Researcher: The target is a Frankia response regulator with a CheY-like receiver domain and a winged-helix DNA-binding domain.

Target sequence: MLVVDDNEMLRALLGRILCAEGFRVSVAGSVEEALRLDAAAHDVLLIDLRLGGRSGADLIDELRRIDPAVTARCLVLTGAPGLDPVPAGLPVVTKPFTADELVAAVRGVLPADRGHGADRG

Starting nanobody, numbered sequentially along the chain: AVQLQASGGGFVQPGGSLRLSCAASGFTFSTYNMGWFRQAPGKEREFVSAIFIIYDFIYYADSVKGRFTISRDNSKNTVYLQMNSLRAEDTATYYCAAAAYLGGNGPEDYDYWGQGTQVTVSS

Modelled complex:
């Protein structure tokens, strides 16, 4: 999966949490770095809306041009949900959050894991 | 009432060391993430270091990496900042802060704040 956030501490923290949950995590600090890492090829994309001088929505728009189905794999991270424009129809994690909220949101966008978890033992 | 009481500041020559302490009360210390910030006169408050309860995750600002060490002692409800190889640019009031949730390294991500302790590094 790919985590895109310009905040170095939060990027490191998110990577640590998700690695401990069994994900292979790549991180990017910008729209440009995310594109260099072939962001559309990742199975889950966690994207902060504020990426320095650019918006995470810009990255999502670029990825939609590459693969229109990418939105099924995107999860948005935002600190100001009422103020930042959130791309329509995408799941959102609001800052501040708990580790459990983050992990649950990431697992919710995985089709195979979601299908397995839906057997609800 | 929540209280964060920072201490251990003082005057020190460049290259010297200080250890800051922040004693906490009024909340369940072991469930909070703890951070240190600093503010020099005329500047915005800046992040120094944080220690998170999850996986004992520790993060340092680049300006203090390798010189400062954050630690916590849950039995004493205290967070520490060991400051080594001090420089004139480390002169500031140092504040401890506490957060119940995960966030960035900005002041807006922290719920409770101490009154601060002054650190002065001068020849």
């Amino acid at each position: 999966m790919l985590v895109v956030d310009d905040n170095e501490m939060l990027r490191a923290l998110l990577g640590r949490i998700l690695c401990a949950e069994g994900f292979r995590v790549s991180v990017a600090g910008s729209v440009e770095e995310a594109l260099r890492l072939d962001a559309a090829a990742h199975d889950v994309l966690l994207i902060d809306l504020r990426l320095g001088g650019r918006s995470g929505a810009d990255l999502i728009d670029e990825l939609r041009r590459i693969d229109p189905a990418v939105t099924a794999r995107c999860l948005v991270l935002t600190g100001a949900p009422g103020l930042d424009p959130v791309p329509a129809g995408l799941p959102v994690v609001t800052k501040p959050f708990t580790a459990d909220e983050l992990v649950a949101a990431v697992r919710g966008v995985l089709p195979a894991d979601r299908g397995h978890g839906a057997d609800r033992g | 009432a929540v209280q964060l009481q920072a201490s251990g500041g003082g005057f020190v020559q460049p290259g010297g060391s200080l250890r800051l302490s922040c004693a906490a009360s009024g909340f369940t210390f072991s469930t909070y993430n703890m951070g240190w910030f600093r503010q020099a006169p005329g500047k915005e408050r800046e992040f120094v270091s944080a220690i998170f309860i999850i996986y004992d995750f520790i993060y340092y600002a680049d300006s203090v990496k390798g010189r400062f060490t954050i630690s916590r002692d849950n039995s004493k409800n205290t967070v520490y900042l060991q400051m080594n190889s001090l420089r004139a640019e480390d002169t500031a009031t140092y504040y401890c802060a506490a957060a119940a949730y995960l966030g960035g390294n900005g002041p807006e991500d922290y719920d409770y704040w101490g009154q601060g302790t002054q650190v002065t590094v001068s020849s």

Modeller: Every structure and change in binding here is a computer prediction rather than a measurement.

Researcher: The first mutant is F57W+L102Q. In the binder, CDR2's Phe57 rests on target Ala12 and Leu13. CDR3's Leu102 touches target Leu13, Phe97 and Ala99, with a backbone hydrogen bond to Phe97.

Modeller: The pair is expected to hurt, so the start remains the working design. No reliable pose emerges. Polar glutamine may suit that hydrophobic patch poorly, but either swap could be responsible.

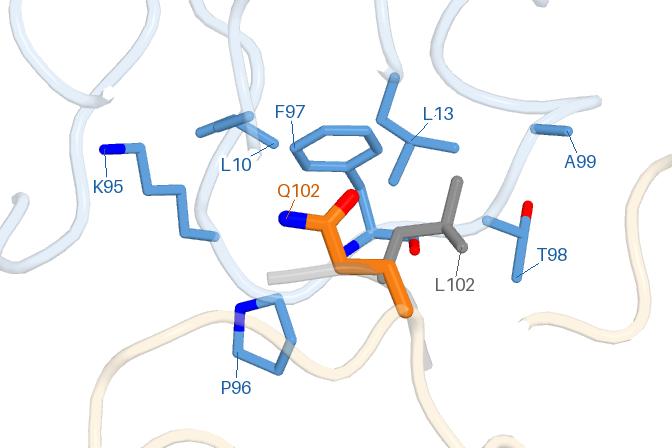
L102Q is overlaid on the earlier pose, with the old side chain gray, the new one orange and target residues, including Leu13, Phe97 and Ala99, blue. In every panel, a dashed line is a polar contact in that particular model; the text counts only contacts that most of the models share.

Researcher: What about Y55L? Tyr55 in CDR2 lies against Arg16, Ile17 and Ala20 on a target helix.

Modeller: Computed binding goes up, and Leu55 joins the working design. It touches the same three residues, so a smaller, aliphatic side chain may simply fit this largely nonpolar surface more comfortably.

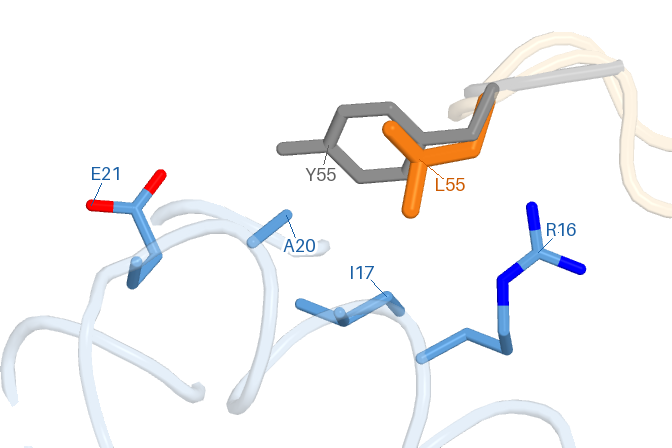
Y55L is shown beside target Arg16, Ile17 and Ala20.

Researcher: And Y101G in CDR3, where the tyrosine covers target loop residues Pro96, Phe97 and Thr98?

Modeller: This is predicted to be advantageous and is kept. Glycine only grazes Pro96 and Phe97, so contacts don't explain the gain. Perhaps the bulky ring sits awkwardly there.

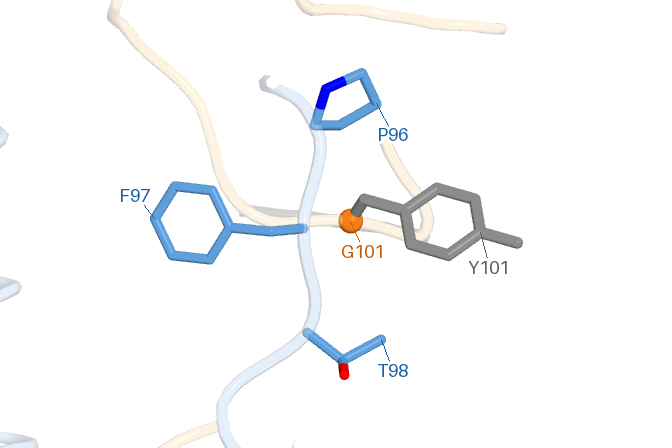
Y101G appears with target Pro96, Phe97 and Thr98.

Researcher: Next is F52Y+G101K, replacing that glycine along with CDR2's Phe52, which meets target Met9 and Leu13.

Modeller: Together they are predicted to improve binding, and both carry forward. Tyr52 keeps the same partners and Lys101 lies along target Pro96, Phe97 and Thr98, though the binder's framework Phe47 loses touch with Met9. Lysine's flexible chain may follow the loop well, but neither swap can take sole credit.

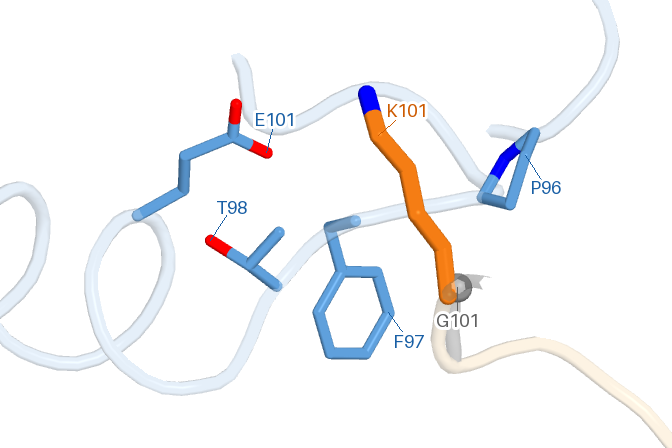
G101K is drawn with target Pro96, Phe97, Thr98 and Glu101.

Researcher: How does F57I+Y59R fare? Binder Phe57 now touches target Ala12, Leu13 and Arg16. Tyr59, also in CDR2, contacts target Glu8 and Met9 and hydrogen-bonds to Glu8.

Modeller: Computed binding goes down sharply, and both are dropped. There is no dependable pose to inspect. Arginine could in principle pair with Glu8, but losing two aromatic rings may cost too much packing.

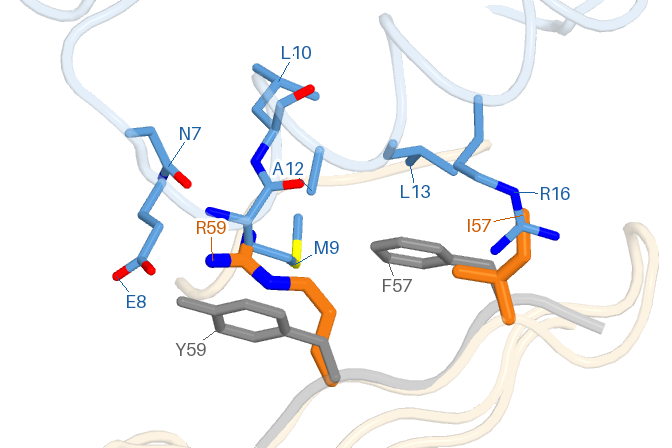
F57I+Y59R is superimposed on the earlier pose near target Glu8, Met9, Ala12 and Leu13.

Researcher: Then Y52F+L55R? Binder Tyr52 sits on target Met9 and Leu13. Leu55 contacts target Arg16, Ile17 and Ala20, and its backbone now hydrogen-bonds to Arg16.

Modeller: This mutant is predicted to impair binding and is set aside. Phe52 keeps both partners, but Arg55 loses Ile17 and the hydrogen bond, and binder Phe57 loses Arg16. A positive charge beside Arg16 is a plausible cause, though the swaps aren't separated.

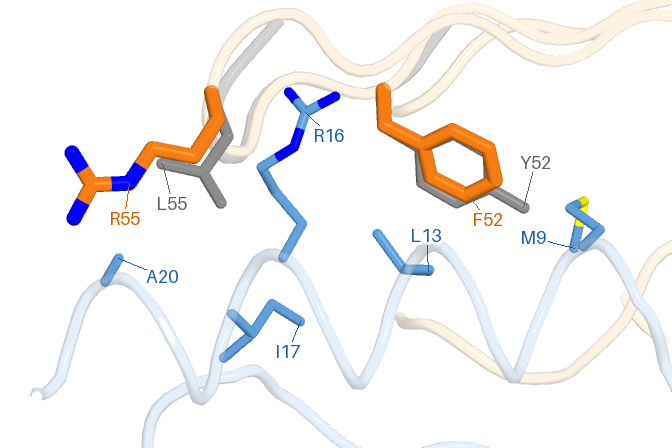
Y52F+L55R is shown with target Met9, Leu13, Arg16, Ile17 and Ala20.

Researcher: What does F57L do alone, replacing the ring against target Ala12, Leu13 and Arg16?

Modeller: It is predicted to be very damaging, so Phe57 stays. The binder can't be placed with confidence. Since leucine is also hydrophobic, the ring's broad, flat shape probably matters.

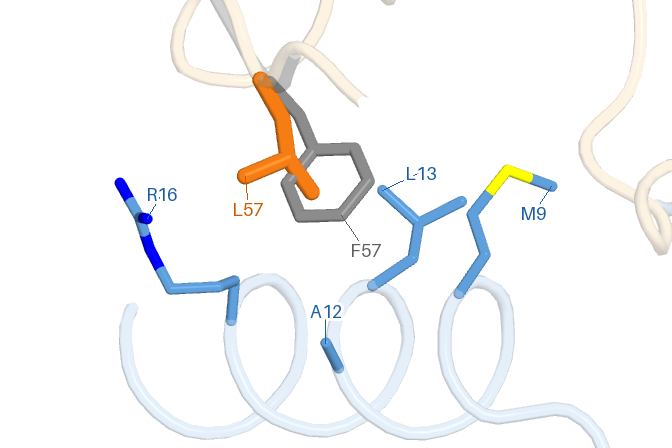
F57L appears near target Met9, Ala12, Leu13 and Arg16.

Researcher: And D109Y? Asp109 in CDR3 has no consistent contact with the target.

Modeller: That is expected to help, and it enters the working design. Tyr109 reaches target Lys95. Its ring probably rests on the lysine's hydrocarbon stretch, widening the interface.

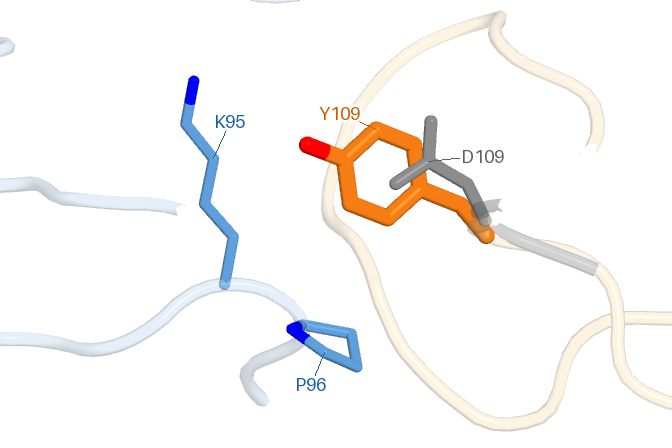
D109Y is drawn beside target Lys95 and Pro96.

Researcher: Consider F57W+G104Y. Binder Phe57 still meets target Ala12, Leu13 and Arg16, while CDR3's Gly104 just brushes target Met9 and Leu10.

Modeller: Computed binding falls steeply, and neither is kept. Trp57 retains its partners, Tyr104 presses on target Asn7, Met9 and Leu10, and other gains include a salt bridge from binder Lys101 to target Glu101. However, binder Leu55 loses Ile17 and its hydrogen bond to Arg16, and Tyr59 loses its bond to Glu8. The combined bulk may push CDR2 out of position.

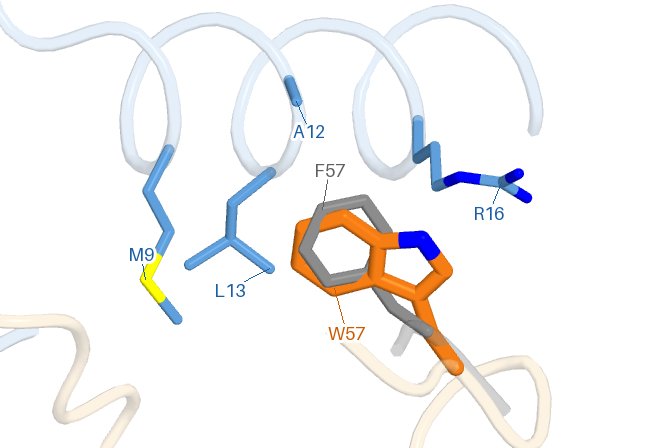
F57W is shown against target Met9, Ala12, Leu13 and Arg16.

Researcher: What about Y59K+G104W? It replaces the tyrosine on target Glu8 and Met9, and the glycine skimming Met9 and Leu10.

Modeller: The pair is expected to hurt badly, leaving the working design unchanged. Without a trustworthy pose the cause is uncertain: the missing ring at 59, crowding at 104, or both.

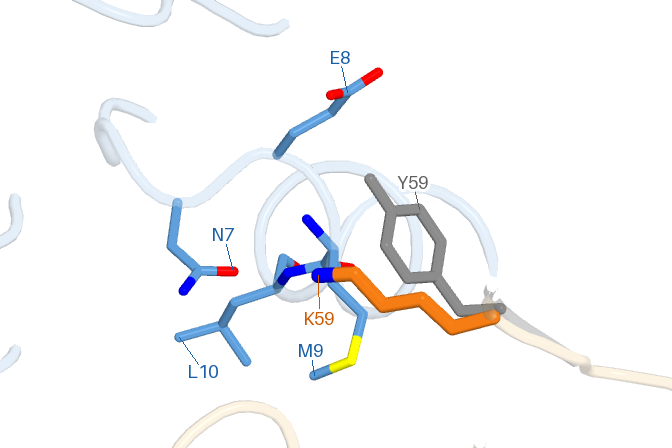
Y59K is laid over the earlier pose beside target Asn7, Glu8, Met9 and Leu10.

Researcher: And N105F? Asn105 in CDR3 hydrogen-bonds to target Asn7 and touches Met9.

Modeller: It is predicted to impair binding severely, so Asn105 remains. Phenylalanine contacts target Asn7, Met9 and Leu10, but its ring can't make that hydrogen bond. Binder Tyr109 gains Pro96, while Leu55 loses Ile17. A small polar partner for Asn7 seems worth more than extra packing.

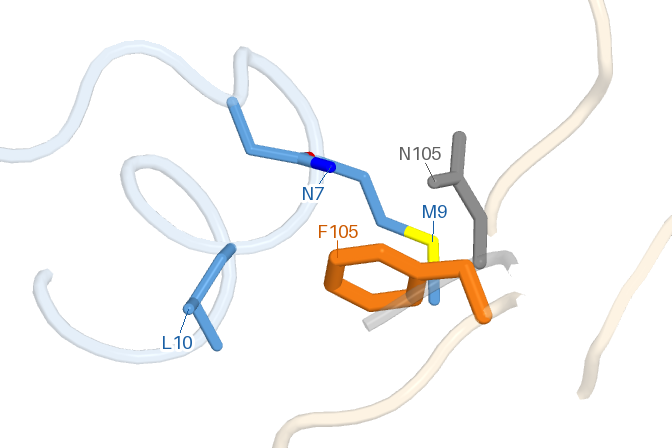
N105F appears with target Asn7, Met9 and Leu10.

Researcher: How about L102M, at the leucine lying against target Leu13, Phe97 and Ala99?

Modeller: It is predicted to be tolerated, with essentially no change, and the working design keeps Leu102. Methionine preserves those contacts and the backbone bond to Phe97, adding target Ile17 and Thr98, while binder Phe57 picks up Met9. Its greater flexibility may offset the added reach.

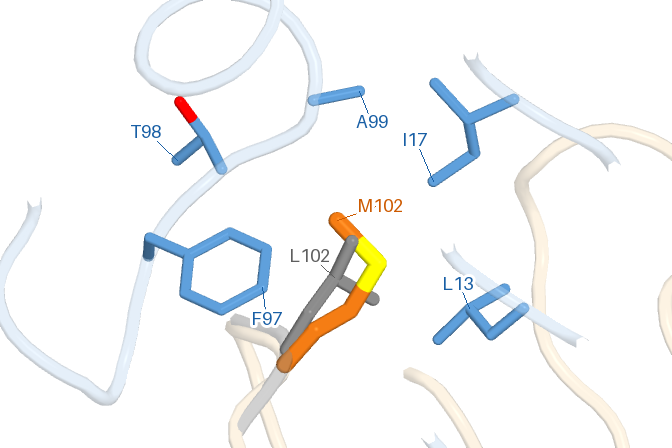
L102M is drawn among target Leu13, Ile17, Phe97, Thr98 and Ala99.

Researcher: What happens with Y59I, at the tyrosine that touches target Met9 and hydrogen-bonds to Glu8?

Modeller: Computed binding goes far down, and Tyr59 stays. No convincing pose is found. This single swap shows the tyrosine's importance in the model, probably through both its ring and its hydroxyl.

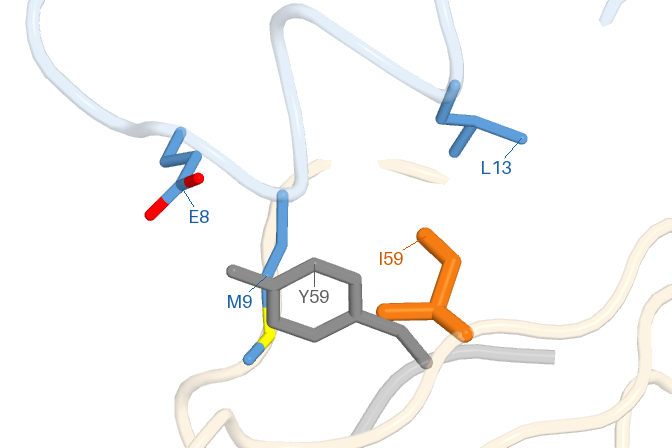
Y59I is shown near target Glu8, Met9 and Leu13.

Researcher: And G104A, where the glycine lightly touches target Met9 and Leu10?

Modeller: Computed binding holds about level, so Gly104 is retained. Alanine only brushes target Asn7, while binder Phe57 gains Met9 and Tyr109 gains Pro96. There seems to be room for a methyl group, but little reward.

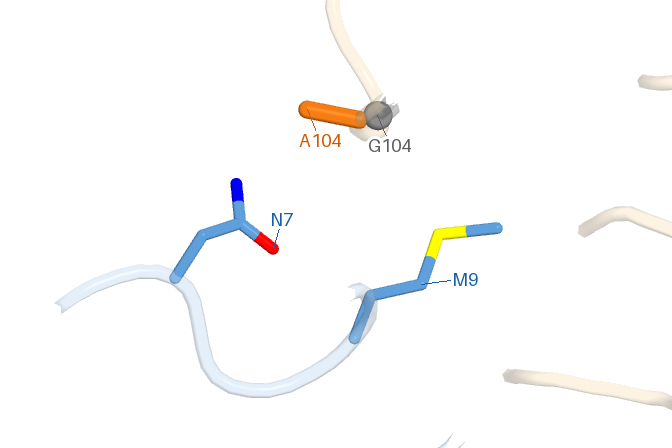
G104A appears beside target Asn7 and Met9.

Researcher: What of L102W, again at the leucine on target Leu13, Phe97 and Ala99?

Modeller: That is predicted to be highly damaging and isn't adopted. The pose is too uncertain to read. With leucine and methionine both accommodated, the rigid indole is probably too large.

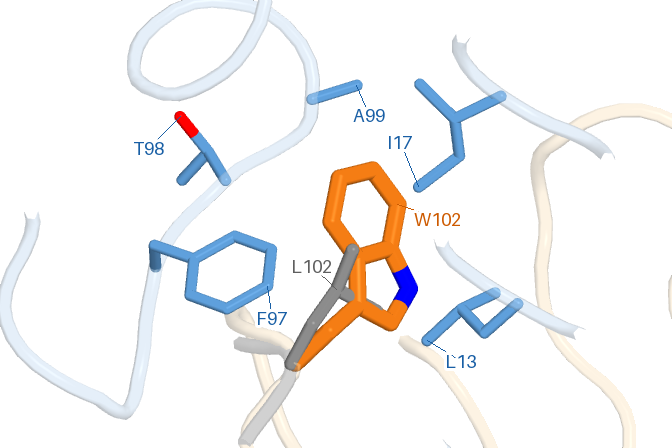
L102W is drawn with target Leu13, Ile17, Phe97 and Ala99.

Researcher: And K101V? Binder Lys101 runs along target Pro96, Phe97 and Thr98.

Modeller: It is expected to hurt greatly, so lysine stays. Valine reaches only Pro96. Lost contact can't be the whole explanation, because glycine outranks tyrosine here with little contact. Valine's branching near the backbone may strain CDR3.

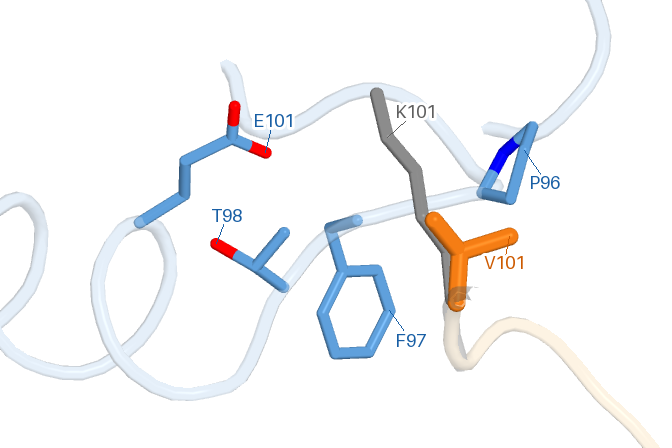
K101V is shown with target Pro96, Phe97, Thr98 and Glu101.

Researcher: Which design ranks highest overall?

Modeller: The one carrying F52Y+Y55L+Y101K+D109Y. Its computed binding is far above the start's, and its interface is confidently predicted.

Final sequence: AVQLQASGGGFVQPGGSLRLSCAASGFTFSTYNMGWFRQAPGKEREFVSAIYIILDFIYYADSVKGRFTISRDNSKNTVYLQMNSLRAEDTATYYCAAAAKLGGNGPEYYDYWGQGTQVTVSS

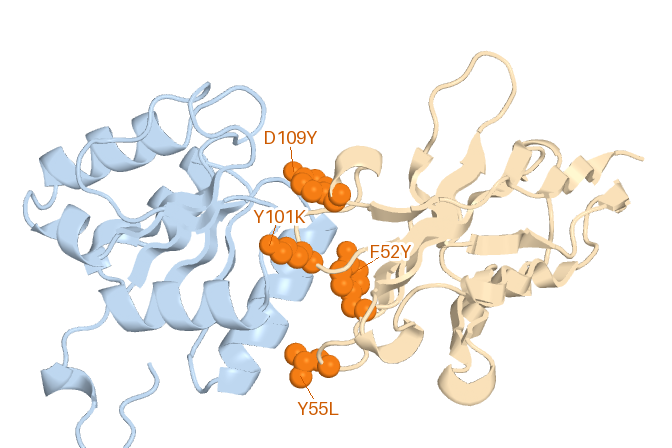
The final complex has the target in pale blue, the binder in pale orange and the side chains that differ from the start as orange spheres.

Researcher: What does this target want from a binder?

Modeller: The predictions favor hydrophobic CDR2 coverage of the target helix from Glu8 to Ala20: an aromatic at binder position 52, Ile54 against target Ile17, leucine at 55 and especially Phe57 and Tyr59, the latter hydrogen-bonded to Glu8.

In CDR3 they favor flexible Lys101 and aromatic Tyr109 along the target's Lys95 to Thr98 loop, leucine or methionine at 102 with its backbone bond to target Phe97, glycine or alanine at 104, and Asn105 facing target Asn7.

They disfavor aliphatic replacements at 57 or 59, valine at 101, tryptophan at 102 and phenylalanine at 105. Arginine at 55, tryptophan at 57, positive charge at 59, glutamine at 102 and large rings at 104 also look risky, though that evidence comes only from paired swaps.